Scientist: The target is a bacterial 4-carboxymuconolactone decarboxylase. The site is mostly helical, covering Lys4 to Asp20, with patches around Thr51 and Asn86. The binder is a nanobody, numbered sequentially along its chain.

Target: MTDKDLYERGMTVRRSVLGDAHVDRSLERATGFDADFQEFITKTAWGQIWTRPGLDIRTRSMLTIAMLAALGKDGELKLHIRATRNTGVTRDEVKEILMQAAVYAGIPAANHAIALARAVYAEMDEEDTKQQSTSRG

Starting nanobody: EVQLVESGGGQVETGGSLRLSCQASGSTSSIIVMAWFRQRPGKEREFVATILVGNGYKTYGSSVKGRFTISRDNAKSTVYLQMNSLKPEDTAVYYCYAVANGDDSWGQGTQVTVSS

Predicted structure:
Amino acid sequence: MTDKDLYERGMTVRRSVLGDAHVDRSLERATGFDADFQEFITKTAWGQIWTRPGLDIRTRSMLTIAMLAALGKDGELKLHIRATRNTGVTRDEVKEILMQAAVYAGIPAANHAIALARAVYAEMDEEDTKQQSTSRG
Amino acid sequence: EVQLVESGGGQVETGGSLRLSCQASGSTSSIIVMAWFRQRPGKEREFVATILVGNGYKTYGSSVKGRFTISRDNAKSTVYLQMNSLKPEDTAVYYCYAVANGDDSWGQGTQVTVSS
């Protein structure tokens, strides 16, 4: 597999998981300072790890949310909660992931992550309402 | 190994429609994402649409969103690209692409030509 082939694989998976709008914005914002890092993530995370046969995309999505909640990585957590619409992890399942995190990573971290999830879901519901109104009217 | 065969390309007038098909064969149960790419004259190959196997989540390039629709027939391991409101800028070779666990595959491409 060539380096370009690995990048195309990674970008395909990245778009499928995170959505076009996010990926396009990340690519637009990339500068000479961080372009190599964005390429590195695309190849290694999305092209290599997320494509491994041992766990499916849905399971990887759940694990990622659990780790980000435990580490307090708010921006990436919000991104991956939003991605669950794409990966097939339900809102009830996110709730269960964060309940699990309360026991093993701490109640304050889980409470914070629950607040973030509620905010993300509100944004997604608002976006869906606007999109439905635009389509109809 | 996964093998991909595209069909459905051709010539169409501006504003017209075409439907591309891509039949997957071989180890199709290992496919996690199917996609369409295109290469316009003198341009690099670019993303058109993806569909995540399983949940069926779909993504689109900004220039085709609202005009193109990707879909998949799980029983037949076939992915489609419905292209509506075609423009001359959509003239390209369209490639089917599949990401499978540990591998990926490209189709040989099908030409779409949109005349003014």

Colleague: All structures and changes in binding here are computed predictions, with no measurement to confirm them.

Scientist: The first candidate makes three replacements in the nanobody: Ile32→Tyr, Val33→Glu and Asn101→His. Ile32 touches target Thr51 and Ile57, Val33 touches Thr12 and Ser16, and Asn101 meets Pro53. What happens?

Colleague: The set is predicted to be damaging, and no reliable pose emerges. Burying glutamate's charge may be costly, though the replacements cannot be separated.

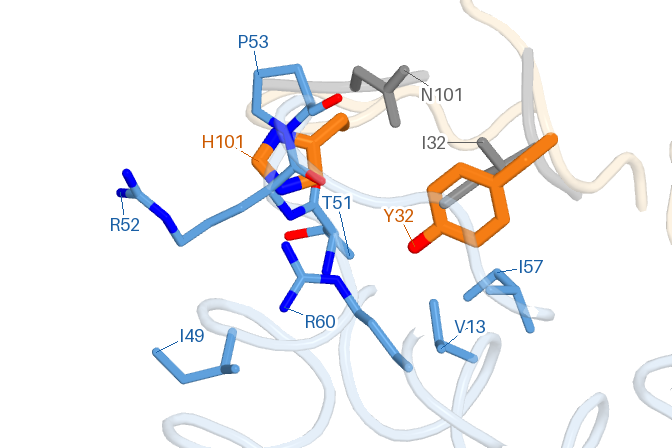
Asn101→His and Ile32→Tyr are overlaid on the baseline pose near target Thr51, Pro53 and Ile57, with old side chains gray, new ones orange and target residues blue. Throughout, dashed lines are the polar contacts of just the one model drawn; a bond that most other predictions lack is treated as absent in the text.

Scientist: What about Leu52→Asn with Asp104→Trp? Leu52 rests on target Ser16, and Asp104 forms a salt bridge with target Arg9.

Colleague: This pair is predicted to be damaging, with the placement uncertain. Tryptophan cannot keep the salt bridge, which may contribute.

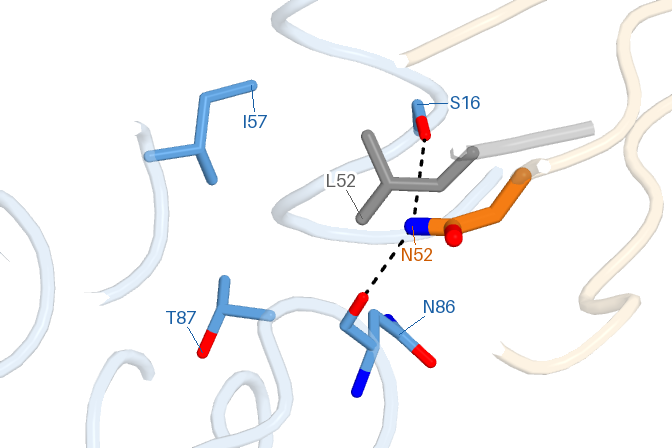
Leu52→Asn is shown with target Ser16, Ile57 and Thr87.

Scientist: And Ile32→Val with Leu52→Phe, changing the contacts with target Thr51, Ile57 and Ser16?

Colleague: That is predicted to be severely damaging, leaving no trustworthy arrangement. Both positions stay hydrophobic, so shape probably matters too.

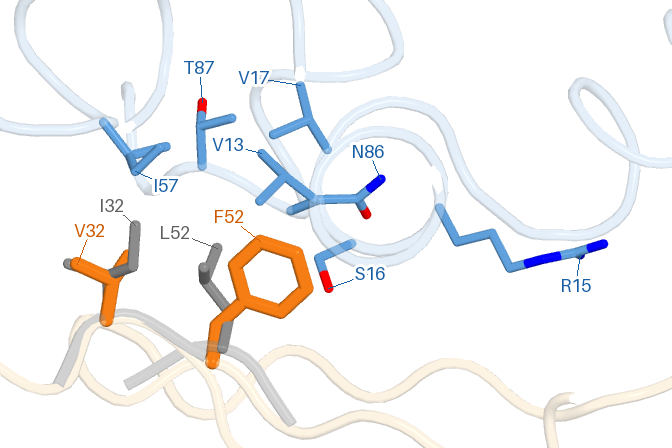
Leu52→Phe and Ile32→Val are overlaid on the baseline pose near target Ser16 and Ile57.

Scientist: Asn55 hydrogen-bonds to the backbone of target Arg85 and Asn86, while Asp104 pairs with Arg9. How do Asn55→Arg and Asp104→Lys fare?

Colleague: They are predicted to be highly damaging, and the pose is unresolved. Both add positive charge near target arginines, so repulsion is plausible.

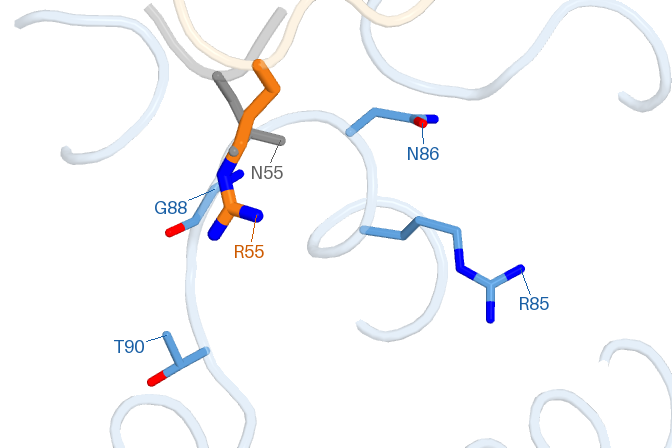
Asn55→Arg appears beside target Arg85 and Asn86.

Scientist: In CDR3, Val99 nestles against target Arg9, Thr12, Val13 and Thr51, while Asp103 grazes Arg9. What of Val99→Tyr with Asp103→Glu?

Colleague: The combination is predicted to be very damaging, without a dependable pose. Tyrosine may be too large for valine's niche.

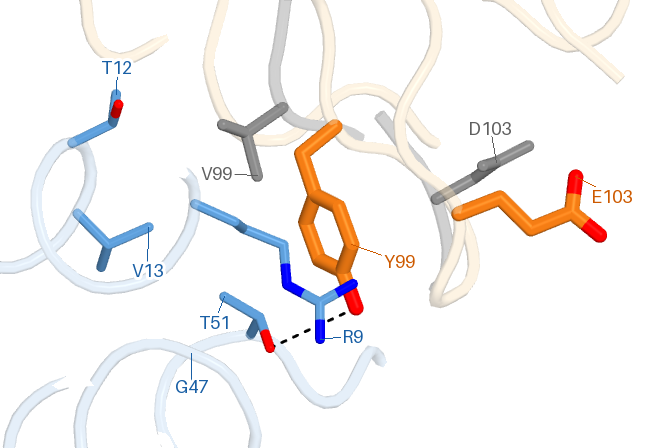
Val99→Tyr and Asp103→Glu are shown with target Arg9, Thr12, Val13 and Thr51.

Scientist: What does Asn55→Thr do alone, where CDR2 bonds to the backbone of target Arg85 and Asn86?

Colleague: It is predicted to be strongly advantageous and becomes the baseline. Threonine keeps the Asn86 bond, gives up the Arg85 one, and packs against Asn86 and Thr87. Its hydroxyl and methyl groups probably let it combine bonding with a close fit.

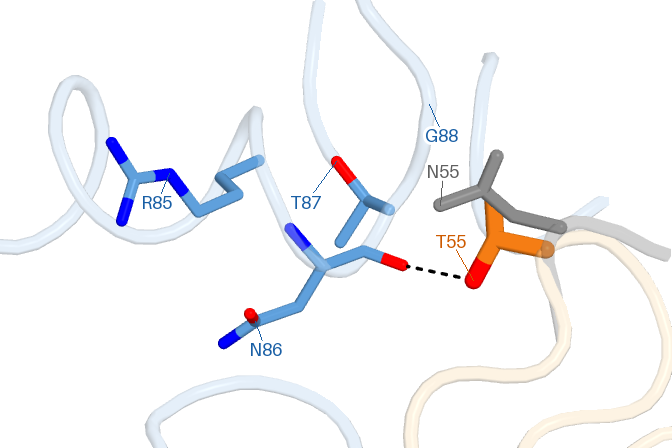
Asn55→Thr is drawn with target Arg85, Asn86 and Thr87.

Scientist: And Val33→Ala, at the CDR1 contact with target Thr12 and Ser16?

Colleague: That replacement is predicted to be severely damaging. Alanine only brushes Ser16, suggesting that this position needs enough hydrophobic bulk to reach the helix.

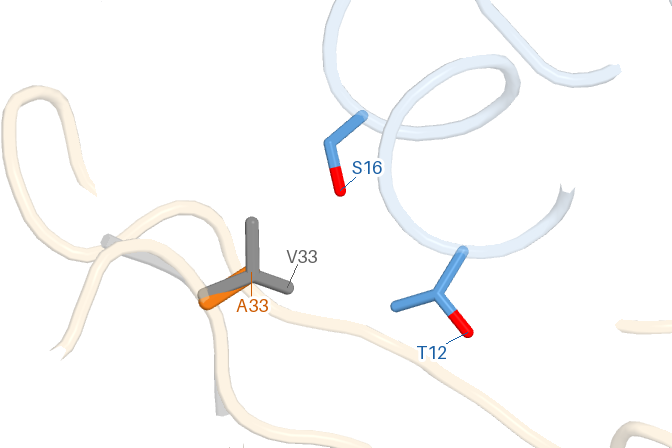
Val33→Ala is shown facing target Thr12 and Ser16.

Scientist: Nanobody Thr50 hydrogen-bonds to target Ser16. What about Thr50→Val?

Colleague: It is predicted to be damaging. Valine packs against Thr12 and Ser16 but lacks the bonding hydroxyl. Nanobody Val33 and Asn101 also lose their packing, and new contacts, including salt bridges to target Asp5 and Asp20, apparently fail to compensate.

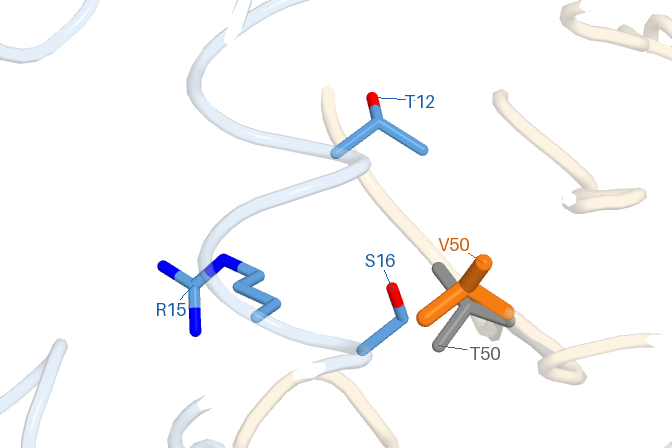
Thr50→Val appears with target Thr12, Arg15 and Ser16.

Scientist: Consider Ile32→Thr, Tyr97→Ala and Gly102→Pro. Ile32 touches target Thr51 and Ile57, Tyr97 lies on Thr12, and Gly102 shares a backbone hydrogen bond with Thr51.

Colleague: Together they are predicted to be highly damaging, and no convincing pose results. Reduced packing or proline's constrained backbone could each be responsible.

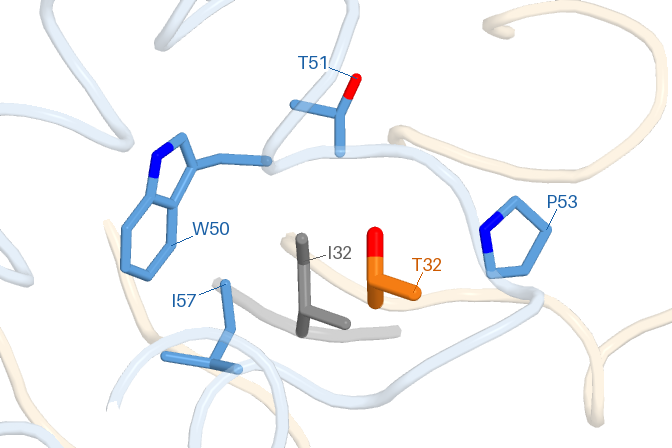
Ile32→Thr is shown near target Thr51 and Ile57.

Scientist: How about Tyr57→Phe with Ala100→Leu? Tyr57 covers target Ser16, Gly19 and Asn86, while Ala100 scarcely reaches Thr51.

Colleague: This candidate is predicted to be advantageous, and both replacements enter the baseline. Phenylalanine keeps the same partners, and leucine still only skims Thr51. The tyrosine hydroxyl seems dispensable, but the contacts do not explain the gain.

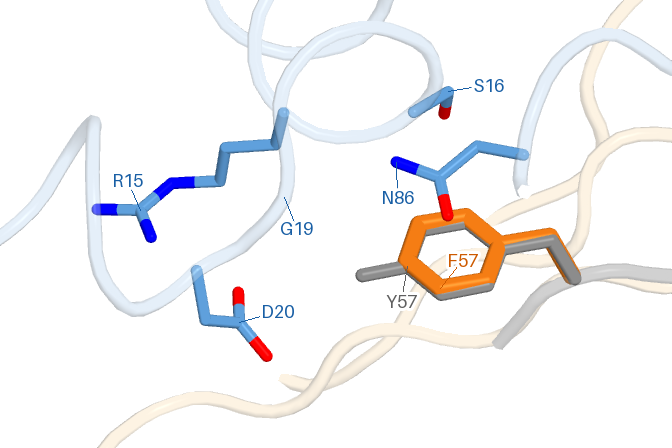
Tyr57→Phe is drawn with target Ser16, Gly19 and Asn86.

Scientist: What about Val33→Arg with Leu100→Ile? Val33 sits on target Thr12 and Ser16, and Leu100 grazes Thr51.

Colleague: The pair is predicted to be very damaging, with no credible placement. I suspect the long, charged arginine, since the earlier glutamate here also accompanies a loss.

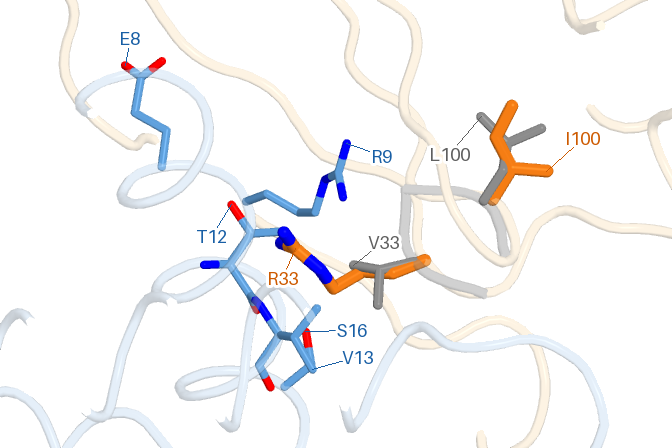
Val33→Arg and Leu100→Ile are overlaid on the baseline pose near target Thr12, Val13 and Ser16.

Scientist: And Val33→Ile, Val53→Leu and Asn101→Gln? Val33 meets target Thr12 and Ser16, Val53 has no lasting partner, and Asn101 touches Pro53.

Colleague: These are predicted to be tolerated, with essentially no change, so the baseline stays. Ile33 additionally reaches target Val13, Gln101 keeps Pro53, and Leu53 remains unengaged. Nanobody Ile32 loses Thr51, and Leu52 loses Ser16 and Ile57, perhaps offsetting the extra packing.

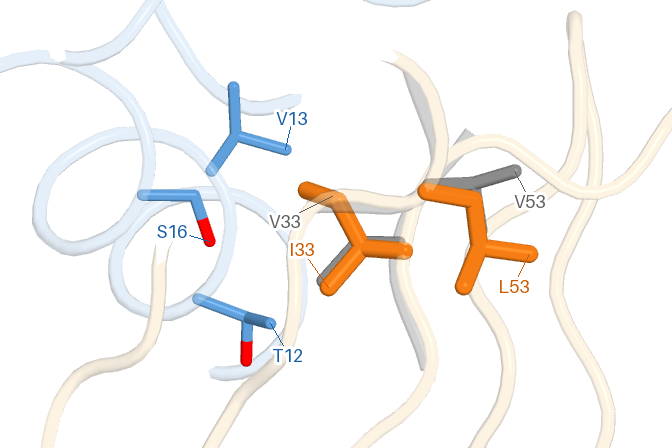
Val33→Ile and Val53→Leu are shown with target Thr12, Val13 and Ser16.

Scientist: Leu52 packs against target Ser16 and Ile57, and Gly102 bonds to Thr51's backbone. What follows from Leu52→Tyr with Gly102→Val?

Colleague: They are predicted to be severely damaging. Tyr52 touches target Ile57 and Thr87, while Val102 merely brushes Arg9 and Pro53. CDR3 gains other backbone bonds, but the nanobody loses Gly102's bond, the Thr50 bond and Val33 contact to Ser16, and Asp104's salt bridge. The added bulk probably shifts the fit.

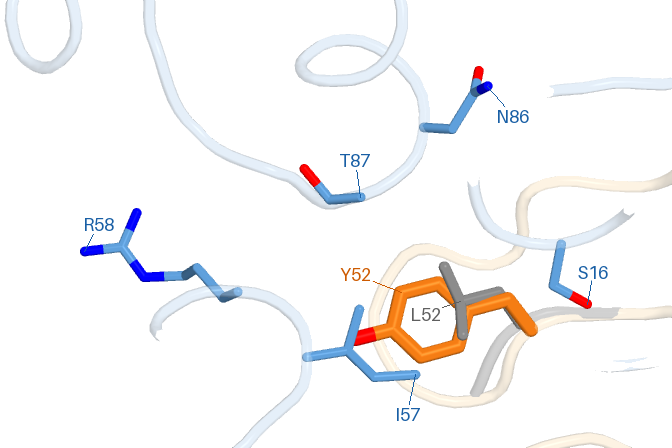
Leu52→Tyr appears with target Ser16, Ile57 and Thr87.

Scientist: What of Thr59→Tyr with Asn101→Ile? Thr59 contacts target Arg15 and Asp20, and Asn101 contacts Pro53.

Colleague: This combination is predicted to be damaging. Ile101 retains Pro53, and Tyr59 adds target Gly19 and a hydrogen bond to Asp24. However, nanobody Tyr60 loses its backbone bond to Asp20 and Val33 leaves Thr12, which may outweigh those additions.

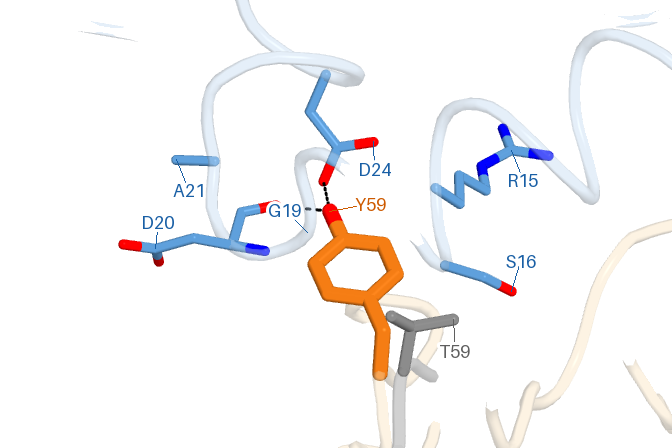
Thr59→Tyr is shown with target Arg15, Gly19, Asp20 and Asp24.

Scientist: And Val99→Thr with Asp104→Glu? Val99 lies against target Arg9, Thr12 and Val13, and Asp104 pairs with Arg9.

Colleague: Though conservative, they are predicted to be highly damaging. Thr99 keeps only Arg9. Glu104 preserves the salt bridge but approaches target Asp5, and framework Glu44 loses its bridge to target Lys4. Lost hydrophobic packing and charge repulsion are both plausible causes.

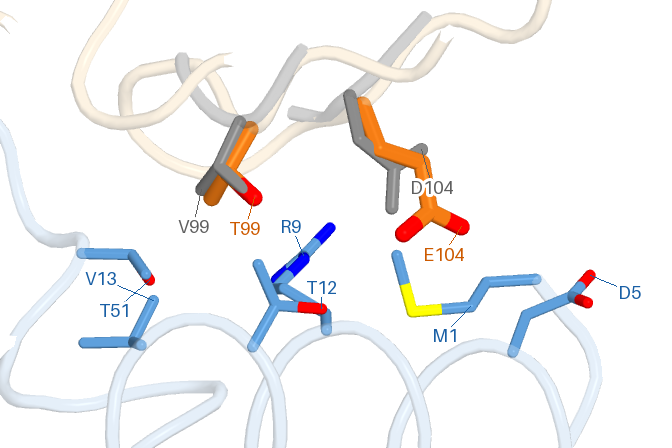
Val99→Thr and Asp104→Glu are drawn with target Asp5, Arg9, Thr12 and Val13.

Scientist: How do Val33→Ile, Gly54→Ser and Asp103→Gly fare? Val33 touches target Thr12 and Ser16, Gly54 has no steady partner, and Asp103 grazes Arg9.

Colleague: The trio is predicted to be advantageous and joins the baseline. Ile33 again adds target Val13, while nanobody Ile32 loses Thr51 and Leu52 loses Ser16. Ser54 stays unengaged, and Gly103 barely reaches Arg9. Since isoleucine also appears in a neutral candidate, it cannot take sole credit; changed loop flexibility might contribute.

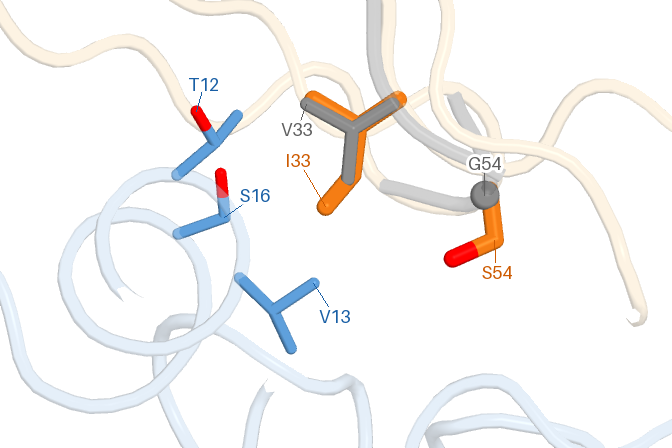
Val33→Ile and Gly54→Ser are shown with target Thr12, Val13 and Ser16.

Scientist: Which design is best overall?

Colleague: That last one, carrying Val33→Ile, Gly54→Ser, Asn55→Thr, Tyr57→Phe, Ala100→Leu and Asp103→Gly. It is predicted to bind far better than the start, with a confidently modelled interface.

Final nanobody: EVQLVESGGGQVETGGSLRLSCQASGSTSSIIIMAWFRQRPGKEREFVATILVSTGFKTYGSSVKGRFTISRDNAKSTVYLQMNSLKPEDTAVYYCYAVLNGGDSWGQGTQVTVSS

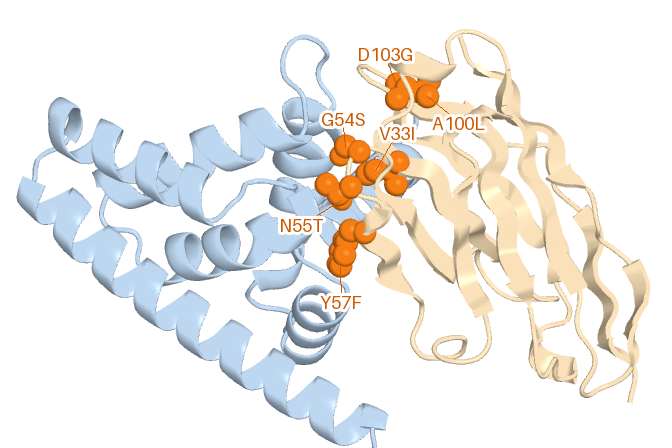
The whole final complex shows the target in pale blue, the nanobody in pale orange and the side chains that differ from the start as orange spheres.

Scientist: So what does this target want from a binder?

Colleague: The predictions favor branched hydrophobic side chains at nanobody positions 33 and 99, against target Thr12 and Val13. They favor threonine at 55 for target Asn86 and Thr87, a hydroxyl at 50 for Ser16, and an aromatic ring at 57 over Ser16 and Gly19. Around these, nanobody Ile32, Phe47 and Tyr97 supply packing, Tyr60 and Gly102 make backbone bonds, and Glu44, Arg45 and Asp104 pair with target Lys4, Glu8 and Arg9, respectively.

They disfavor shrinking position 33 or removing the hydroxyl at 50. With less certainty, because these replacements come in combinations, they also disfavor charge at 33, aromatic bulk at 52, 59 or 99, a polar residue at 99, and replacing Ile32, Gly102 or Asp104.